# Designing a minibinder against a plasmid stabilization system protein

The surface this binder covers is a mostly helical face with a short strand alongside, where arginines and lysines surround hydrophobic side chains. It belongs to a plasmid stabilization system protein from Gammaproteobacteria.

Target sequence: MKLRYTPTAVRDLLRLRRFTAKNNPLAAQKASQQLRKNIQHLLGHPELGSGRSELGDVRELIAREYIIRYKMAEQEIVILNIWHEKEDR

Starting 91-residue minibinder: SEEEEEMKLKVKSLIELQDKIYQLFEKMVDKAEEEEEDEDIEDLISDIAQLLFAIEELIEPMIDGKKPTEKSAQKVEKKLEFVQDLIDENQ

Computed backbone of the complex, before any changes:
Amino acid sequence: MKLRYTPTAVRDLLRLRRFTAKNNPLAAQKASQQLRKNIQHLLGHPELGSGRSELGDVRELIAREYIIRYKMAEQEIVILNIWHEKEDR
Amino acid sequence: SEEEEEMKLKVKSLIELQDKIYQLFEKMVDKAEEEEEDEDIEDLISDIAQLLFAIEELIEPMIDGKKPTEKSAQKVEKKLEFVQDLIDENQ
């Protein structure tokens, strides 16, 4: 199982990191590490996310304060979007 | 202690490296969108994201004053070499 990111997902990562890093770089590092661990957990348990009806293979995992939107392909998990639960989608 | 201060400096240096990689990544995505090169860009974007997360994995124990694992250090070293080649080719 391989992990892949769309350009949109990585722009989301940049946005999230810049917001928190401006105030406290160490806190931003810890938040990013928690997000990474949640994403890596999907490699072992791709079924953890919910929601799929209107969006086909698209699922969303709520991981603490973050929502991770991803899809499952045969040998890949593709991260589509990442946002903070308090953000507008 | 001397070891704690040395490790704290290494963590700071790795965080600064992450910031530089994020800046380069932003330029590369902007360039790829402008030039419509879609085949290699997704792989490059994924490789850069994996490098950034590999650096986070390396830093994680160091924040608590623990030694990084050899596996995590080798992972960062290997991915950084690969990404550096791609960065040189796309500048």

All structures and binding changes here come from computation, not measurement. Each trial modifies the incumbent, the best design so far, and is compared with it.

## Trial 1: tyrosine 22 to lysine, phenylalanine 53 to leucine, glutamate 56 to aspartate

How do these swaps change binding?

Result: They are predicted to erode it.

In the incumbent, Tyr22 packs against target Leu14 and Arg17, Phe53 against target Tyr5, Arg36 and Ile39, and Glu56 hydrogen-bonds to target Ser32. The variant cannot be placed reliably; losing aromatic surface may contribute.

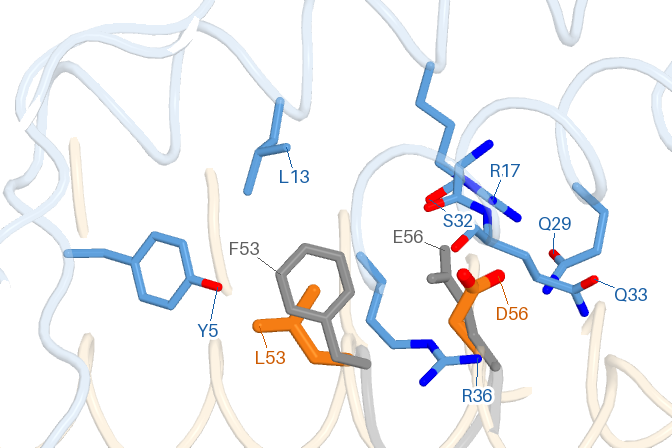
Leucine 53 and aspartate 56, overlaid on the incumbent's pose near target Tyr5, Ser32 and Arg36, with old side chains gray, new ones orange and target residues blue. In every panel, a dashed line is a polar contact in that particular model; the text goes by what most predictions agree on, which may be fewer bonds.

## Trial 2: serine 46 to alanine, glutamate 56 to arginine, glutamate 60 to methionine

Does the binder bind better with these swaps?

Result: No, the prediction is far worse.

Binder Ser46 hydrogen-bonds to the target's Tyr5 backbone, and Glu60 pairs with target Arg36 and Lys37. Both lose their polar groups, while Arg56 brings positive charge to a positive surface. No dependable pose emerges to separate these effects.

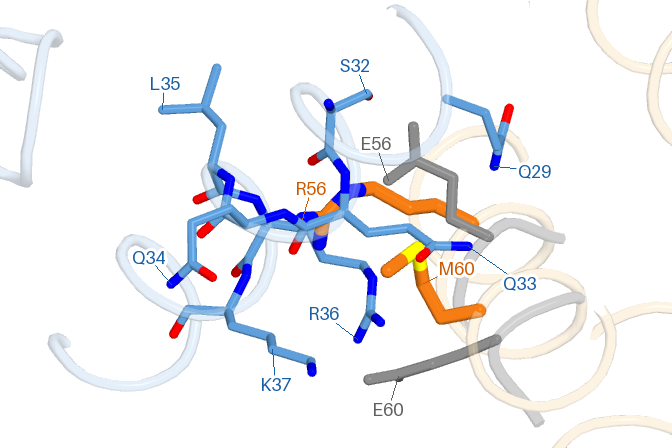
Arginine 56 and methionine 60, overlaid on the incumbent's pose near target Ser32, Arg36 and Lys37.

## Trial 3: glutamine 18 to tryptophan, aspartate 19 to tyrosine, tyrosine 22 to glutamate

Do these swaps improve binding, or are they a liability?

Result: They are a large predicted liability.

Target Arg17 is grazed by binder Gln18, salt-bridged by Asp19 and flanked by Tyr22. Replacing all these neighbors may dismantle its site, though the new arrangement is uncertain.

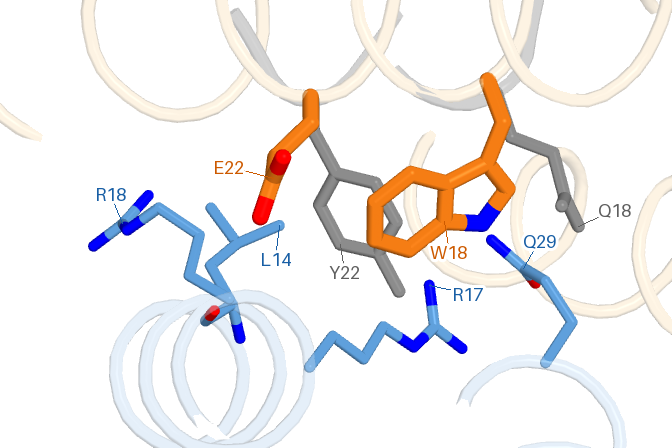
Glutamate 22 and tryptophan 18 near target Leu14, Arg17 and Gln29.

## Trial 4: glutamine 18 to arginine, alanine 49 to isoleucine, glutamate 60 to methionine

Is this combination bad news for binding?

Result: Yes, very bad news in the prediction.

Binder Ala49 rests on target Tyr5, where isoleucine may be too bulky. Arg18 on the binder could repel target Arg17, and Met60 cannot form salt bridges. Without a trustworthy pose, these remain guesses.

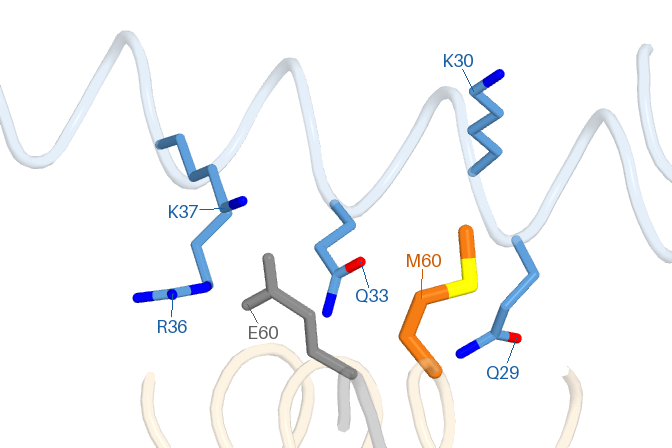
Methionine 60 near target Gln33, Arg36 and Lys37.

## Trial 5: glutamine 18 to alanine, aspartate 30 to asparagine

Is this variant expected to keep, gain or lose binding?

Result: It is likely to lose a great deal.

Binder Gln18 only brushes the target, whereas Asp30 forms a salt bridge with target Arg11. Neutralizing that charge is a plausible cause, but the swaps come together and the pose is unresolved.

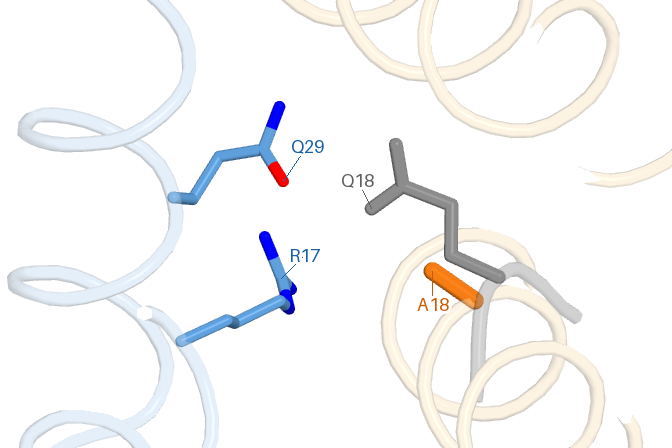
Alanine 18 near target Arg17 and Gln29.

## Trial 6: glutamate 33 to histidine, glutamine 50 to histidine, glutamate 60 to tryptophan

What do these swaps do to binding?

Result: Predicted binding weakens.

Binder Glu33 pairs with target Arg11, and Gln50 hydrogen-bonds to the target's Leu3 backbone. Removing the acids at 33 and 60 may weaken attraction to this basic face; no convincing placement shows what replaces their contacts.

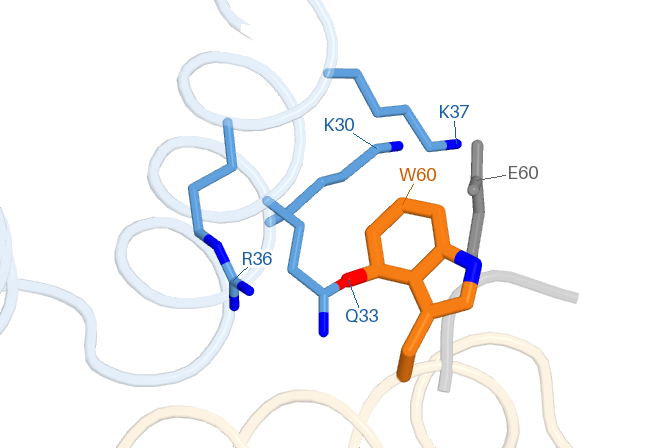
Tryptophan 60 near target Gln33, Arg36 and Lys37.

## Trial 7: serine 46 to asparagine

Does the binder bind better with asparagine here?

Result: Yes, it is predicted to bind better.

Like serine, Asn46 on the binder's second helix packs against target Arg4 and hydrogen-bonds to the target's Tyr5 backbone. Binder Gln50 loses its hydrogen bond. An amide suits exposed backbone, but the contacts do not explain the gain. This variant becomes the incumbent.

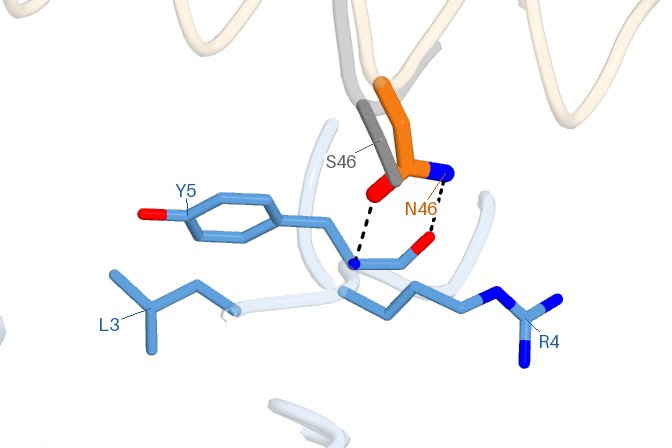
Asparagine 46 beside target Leu3, Arg4 and Tyr5.

## Trial 8: aspartate 40 to glutamate, glutamine 50 to histidine, glutamate 56 to glycine

Are these swaps an improvement or a liability?

Result: Neither; the prediction is about neutral.

Binder position 40 has no lasting target contact either way. His50 packs against target Leu3 and bonds to its backbone. Gly56 gives up glutamate's hydrogen bond to target Ser32, but its backbone bonds to target Gln29. Gains and losses may cancel, and the incumbent stays.

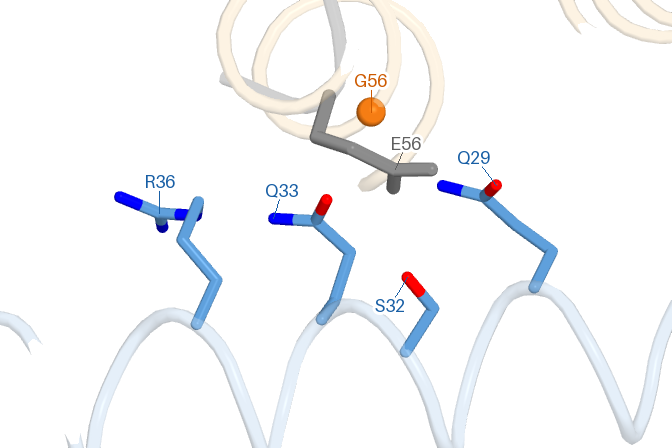
Glycine 56 near target Gln29, Ser32 and Gln33.

## Trial 9: phenylalanine 53 to tyrosine, glutamate 57 to threonine, isoleucine 63 to serine

Do these swaps spell bad news for binding?

Result: Yes, predicted binding falls.

Binder Tyr53 keeps target Arg36 but trades Tyr5 for Gln40. Thr57 loses a faint contact with target Arg36, and Ser63 loses isoleucine's packing against target Gln29. Binder Glu60's bridge to Arg36 also disappears. New contacts elsewhere apparently fail to compensate.

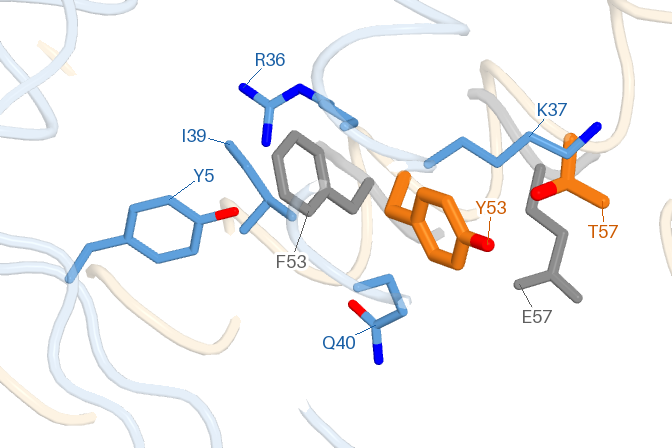
Tyrosine 53 and threonine 57 near target Tyr5, Arg36 and Gln40.

## Trial 10: glutamate 42 to tyrosine

Should this variant keep, gain or lose binding?

Result: It is likely to keep it.

Binder position 42 exchanges a salt bridge with target Arg4 for ring packing against target Pro7. The trade looks even, suggesting that this bridge is replaceable. The swap is not kept.

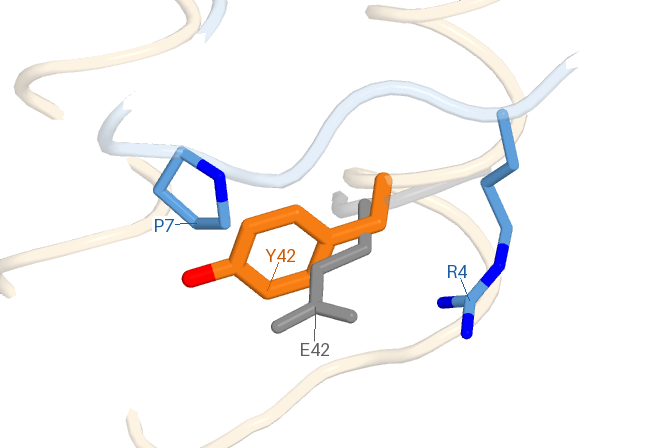
Tyrosine 42 near target Arg4 and Pro7.

## Trial 11: glutamate 33 to aspartate

How does this swap change binding?

Result: It leaves predicted binding about as is.

The binder's shorter acid still pairs with target Arg11, whose flexible side chain can presumably accommodate either length. The incumbent retains glutamate.

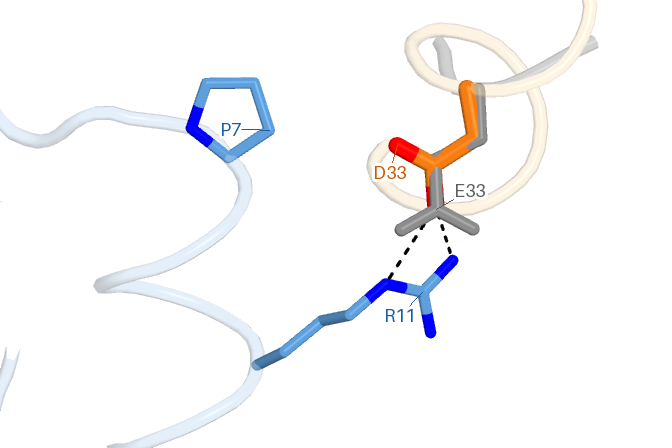
Aspartate 33 near target Pro7 and Arg11.

## Trial 12: phenylalanine 25 to tyrosine

Is binding better with tyrosine here?

Result: No, it is predicted to be worse.

Phe25, on the binder's first helix, packs against target Val10 and Leu14; tyrosine keeps only Val10. Binder Glu42 also loses its salt bridge. The added hydroxyl probably suits this hydrophobic patch poorly.

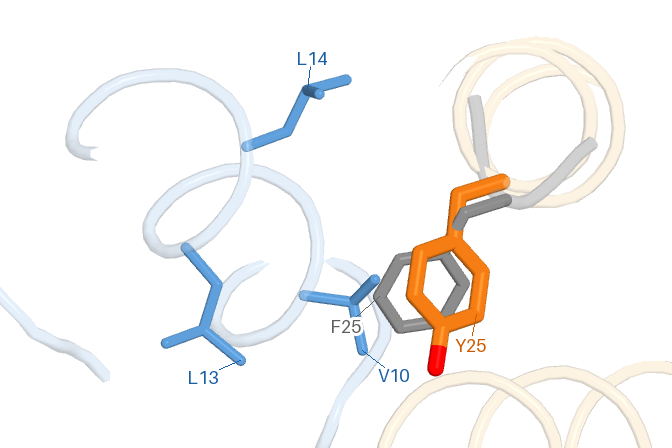
Tyrosine 25 near target Val10, Leu13 and Leu14.

## Trial 13: isoleucine 15 to valine, alanine 49 to serine

Does this pair help binding, or is it a liability?

Result: It is a predicted liability.

Binder position 15 goes from no persistent contact to grazing target Arg17. Ser49 still meets target Tyr5, but binder Ile45 loses target Val10. A polar hydroxyl may disturb this packing, though neither swap is tested alone.

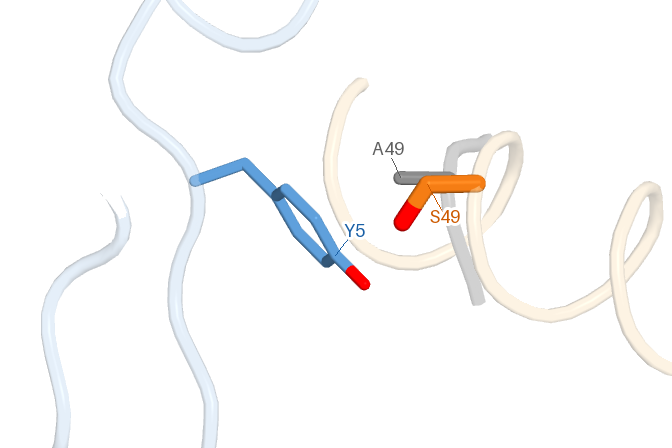
Serine 49 beside target Tyr5.

## Trial 14: isoleucine 15 to glutamine, glutamate 57 to aspartate

Is this pair bad news for binding?

Result: Yes, according to the prediction.

Binder Gln15 skims target Gln29. Asp57 gains a salt bridge with target Arg36, but binder Glu60 loses its own, and packing shifts around target Tyr5 and Val10. A new bridge may merely displace an old one.

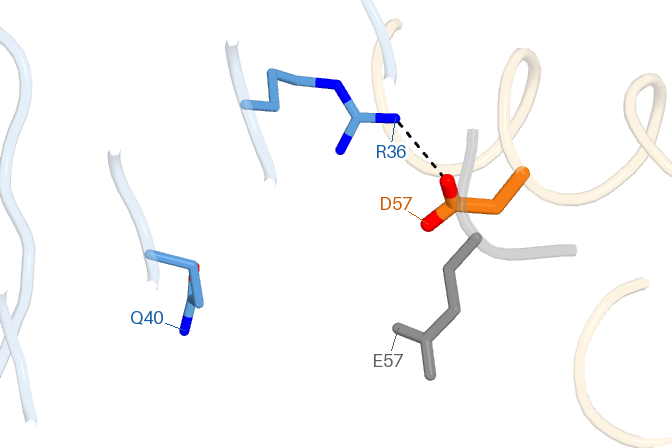
Aspartate 57 near target Arg36 and Gln40.

## Trial 15: phenylalanine 25 to aspartate, glutamate 33 to glycine, glutamate 60 to serine

Will this variant keep, gain or lose binding?

Result: A large loss is expected.

The binder gives up the acids facing target Arg11, Arg36 and Lys37 at positions 33 and 60, and replaces the ring against target Val10 and Leu14 with a charge. Each could hurt, and no reliable complex results.

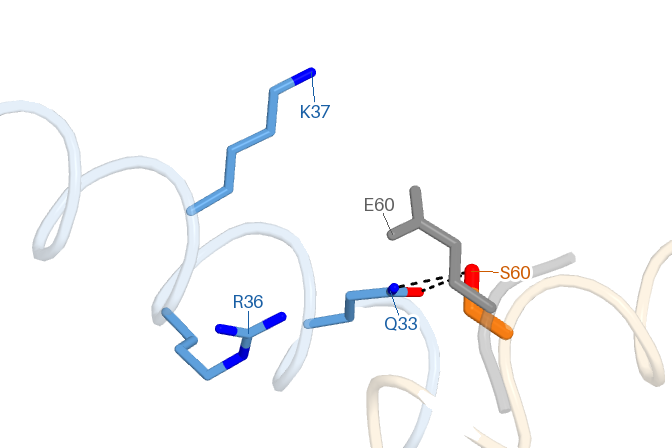
Serine 60 near target Gln33, Arg36 and Lys37.

## Trial 16: glutamine 18 to tyrosine, glutamate 42 to aspartate, alanine 49 to phenylalanine

How does binding respond to these swaps?

Result: It erodes sharply in the prediction.

Binder Asp42 shortens the acid facing target Arg4, while rings at 18 and 49 may crowd target Arg17 and Tyr5. The pose is too uncertain to confirm a clash.

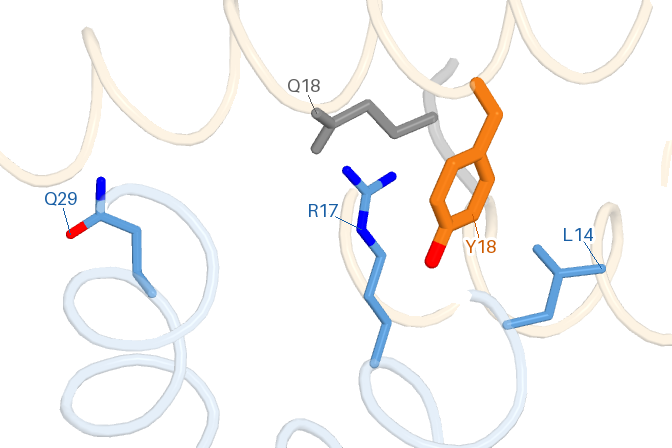
Tyrosine 18 near target Leu14, Arg17 and Gln29.

## Trial 17: phenylalanine 25 to tryptophan, glutamate 60 to glutamine

Does the binder bind better with this pair?

Result: Yes, the prediction is far better.

Binder Trp25 keeps target Val10 and Leu14 and adds Leu13, plausibly filling the hydrophobic patch more fully. Gln60 still packs against target Gln33 but loses its salt bridges, while binder Glu57 picks up target Arg36 and binder Glu26 picks up target Arg11. Credit cannot be divided, and both swaps enter the incumbent.

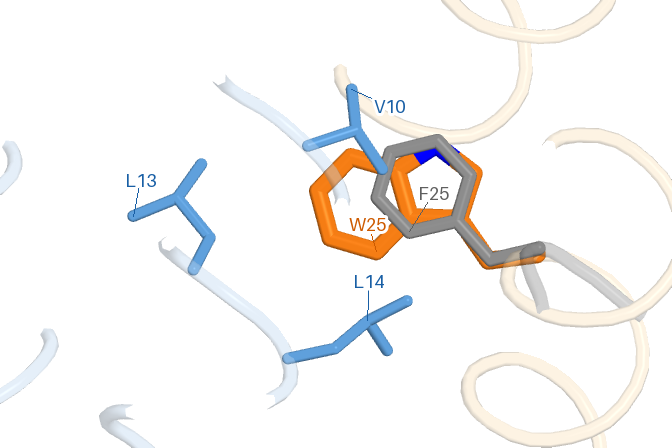
Tryptophan 25 against target Val10, Leu13 and Leu14.

## Trial 18: glutamate 36 to proline

Is proline here an improvement or a liability?

Result: Neither; predicted binding is about the same.

Position 36 lies in a binder loop, where proline is often tolerated, and neither residue holds a target contact. Binder Ile59 gains packing against target Gln29, but the swap is not kept.

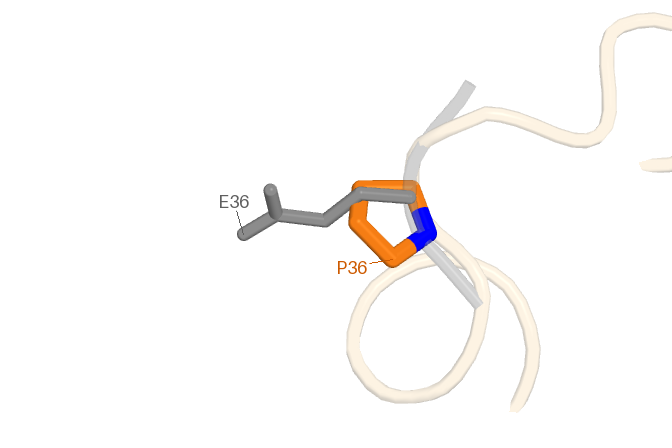
Proline 36, with no target residue close enough to draw.

## Trial 19: glutamine 50 to histidine, glutamate 56 to glycine, isoleucine 63 to leucine

Are these swaps bad news for binding?

Result: No, the prediction is good news.

Binder His50 gains packing and a backbone hydrogen bond at target Leu3. Gly56 surrenders glutamate's bonds to target Ser32, Gln33 and Arg36, while binder Tyr22 now bonds to Arg36. Leu63 moves from target Gln29 to Leu26 and Lys30, a more hydrophobic setting.

The first two swaps appeared in neutral trial 8, but the incumbent and third swap differed, so leucine cannot take sole credit. All three are kept.

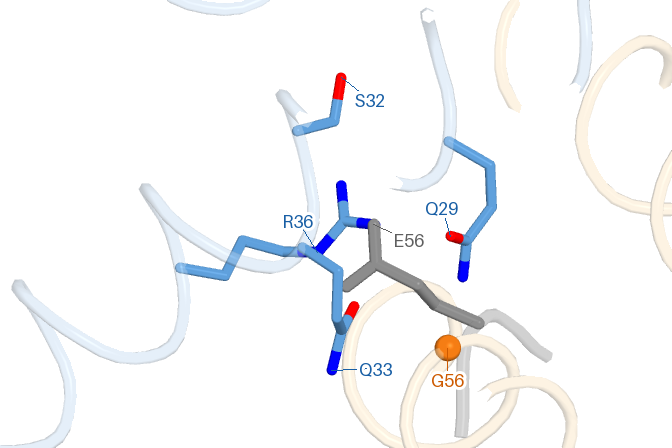
Glycine 56 near target Gln29, Gln33 and Arg36.

## The overall best design

The trial 19 variant carries Trp25, Asn46, His50, Gly56, Gln60 and Leu63. Its interface is confidently modelled, and its predicted binding is far better than the starting design's.

Final sequence: SEEEEEMKLKVKSLIELQDKIYQLWEKMVDKAEEEEEDEDIEDLINDIAHLLFAIGELIQPMLDGKKPTEKSAQKVEKKLEFVQDLIDENQ

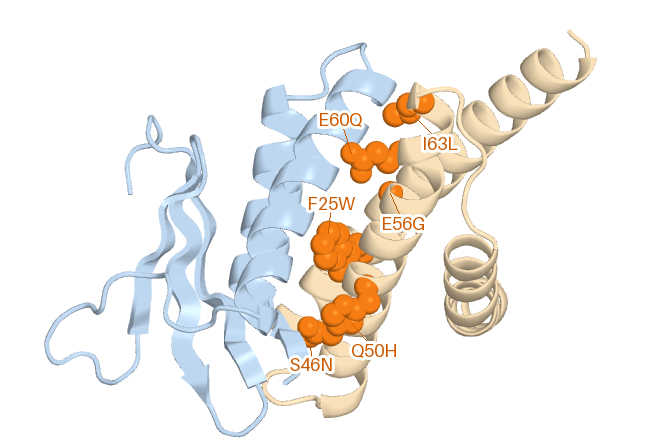
The final complex, with the target pale blue, the binder pale orange and side chains that differ from the start as orange spheres.

## What this target wants from a binder

The predictions favor hydrophobic packing bordered by acids. On the binder's first helix, Trp25 covers target Val10, Leu13 and Leu14, with aromatic Tyr22 against target Leu14 and Arg17. Binder Asp19 pairs with target Arg17, Glu26 with Arg18, and Asp30 and Glu33 with Arg11; either acid serves at 33.

On the second helix, they favor Asn46 and His50 to hydrogen-bond with the target's strand backbone, and small Ala49 against target Tyr5. Binder Phe53 packs around target Arg36, Glu57 pairs with target Lys37, and Leu63 meets target Leu26. Positions 56 and 60 need not be acidic: glycine and glutamine succeed there in combination with other swaps.

The predictions disfavor tyrosine at binder position 25. Less certainly, because the swaps come in groups, they warn against charge at 25, losing the rings at 22 and 53, bulk at 49, neutralizing the acids facing target Arg11, and adding positive charge opposite this basic surface.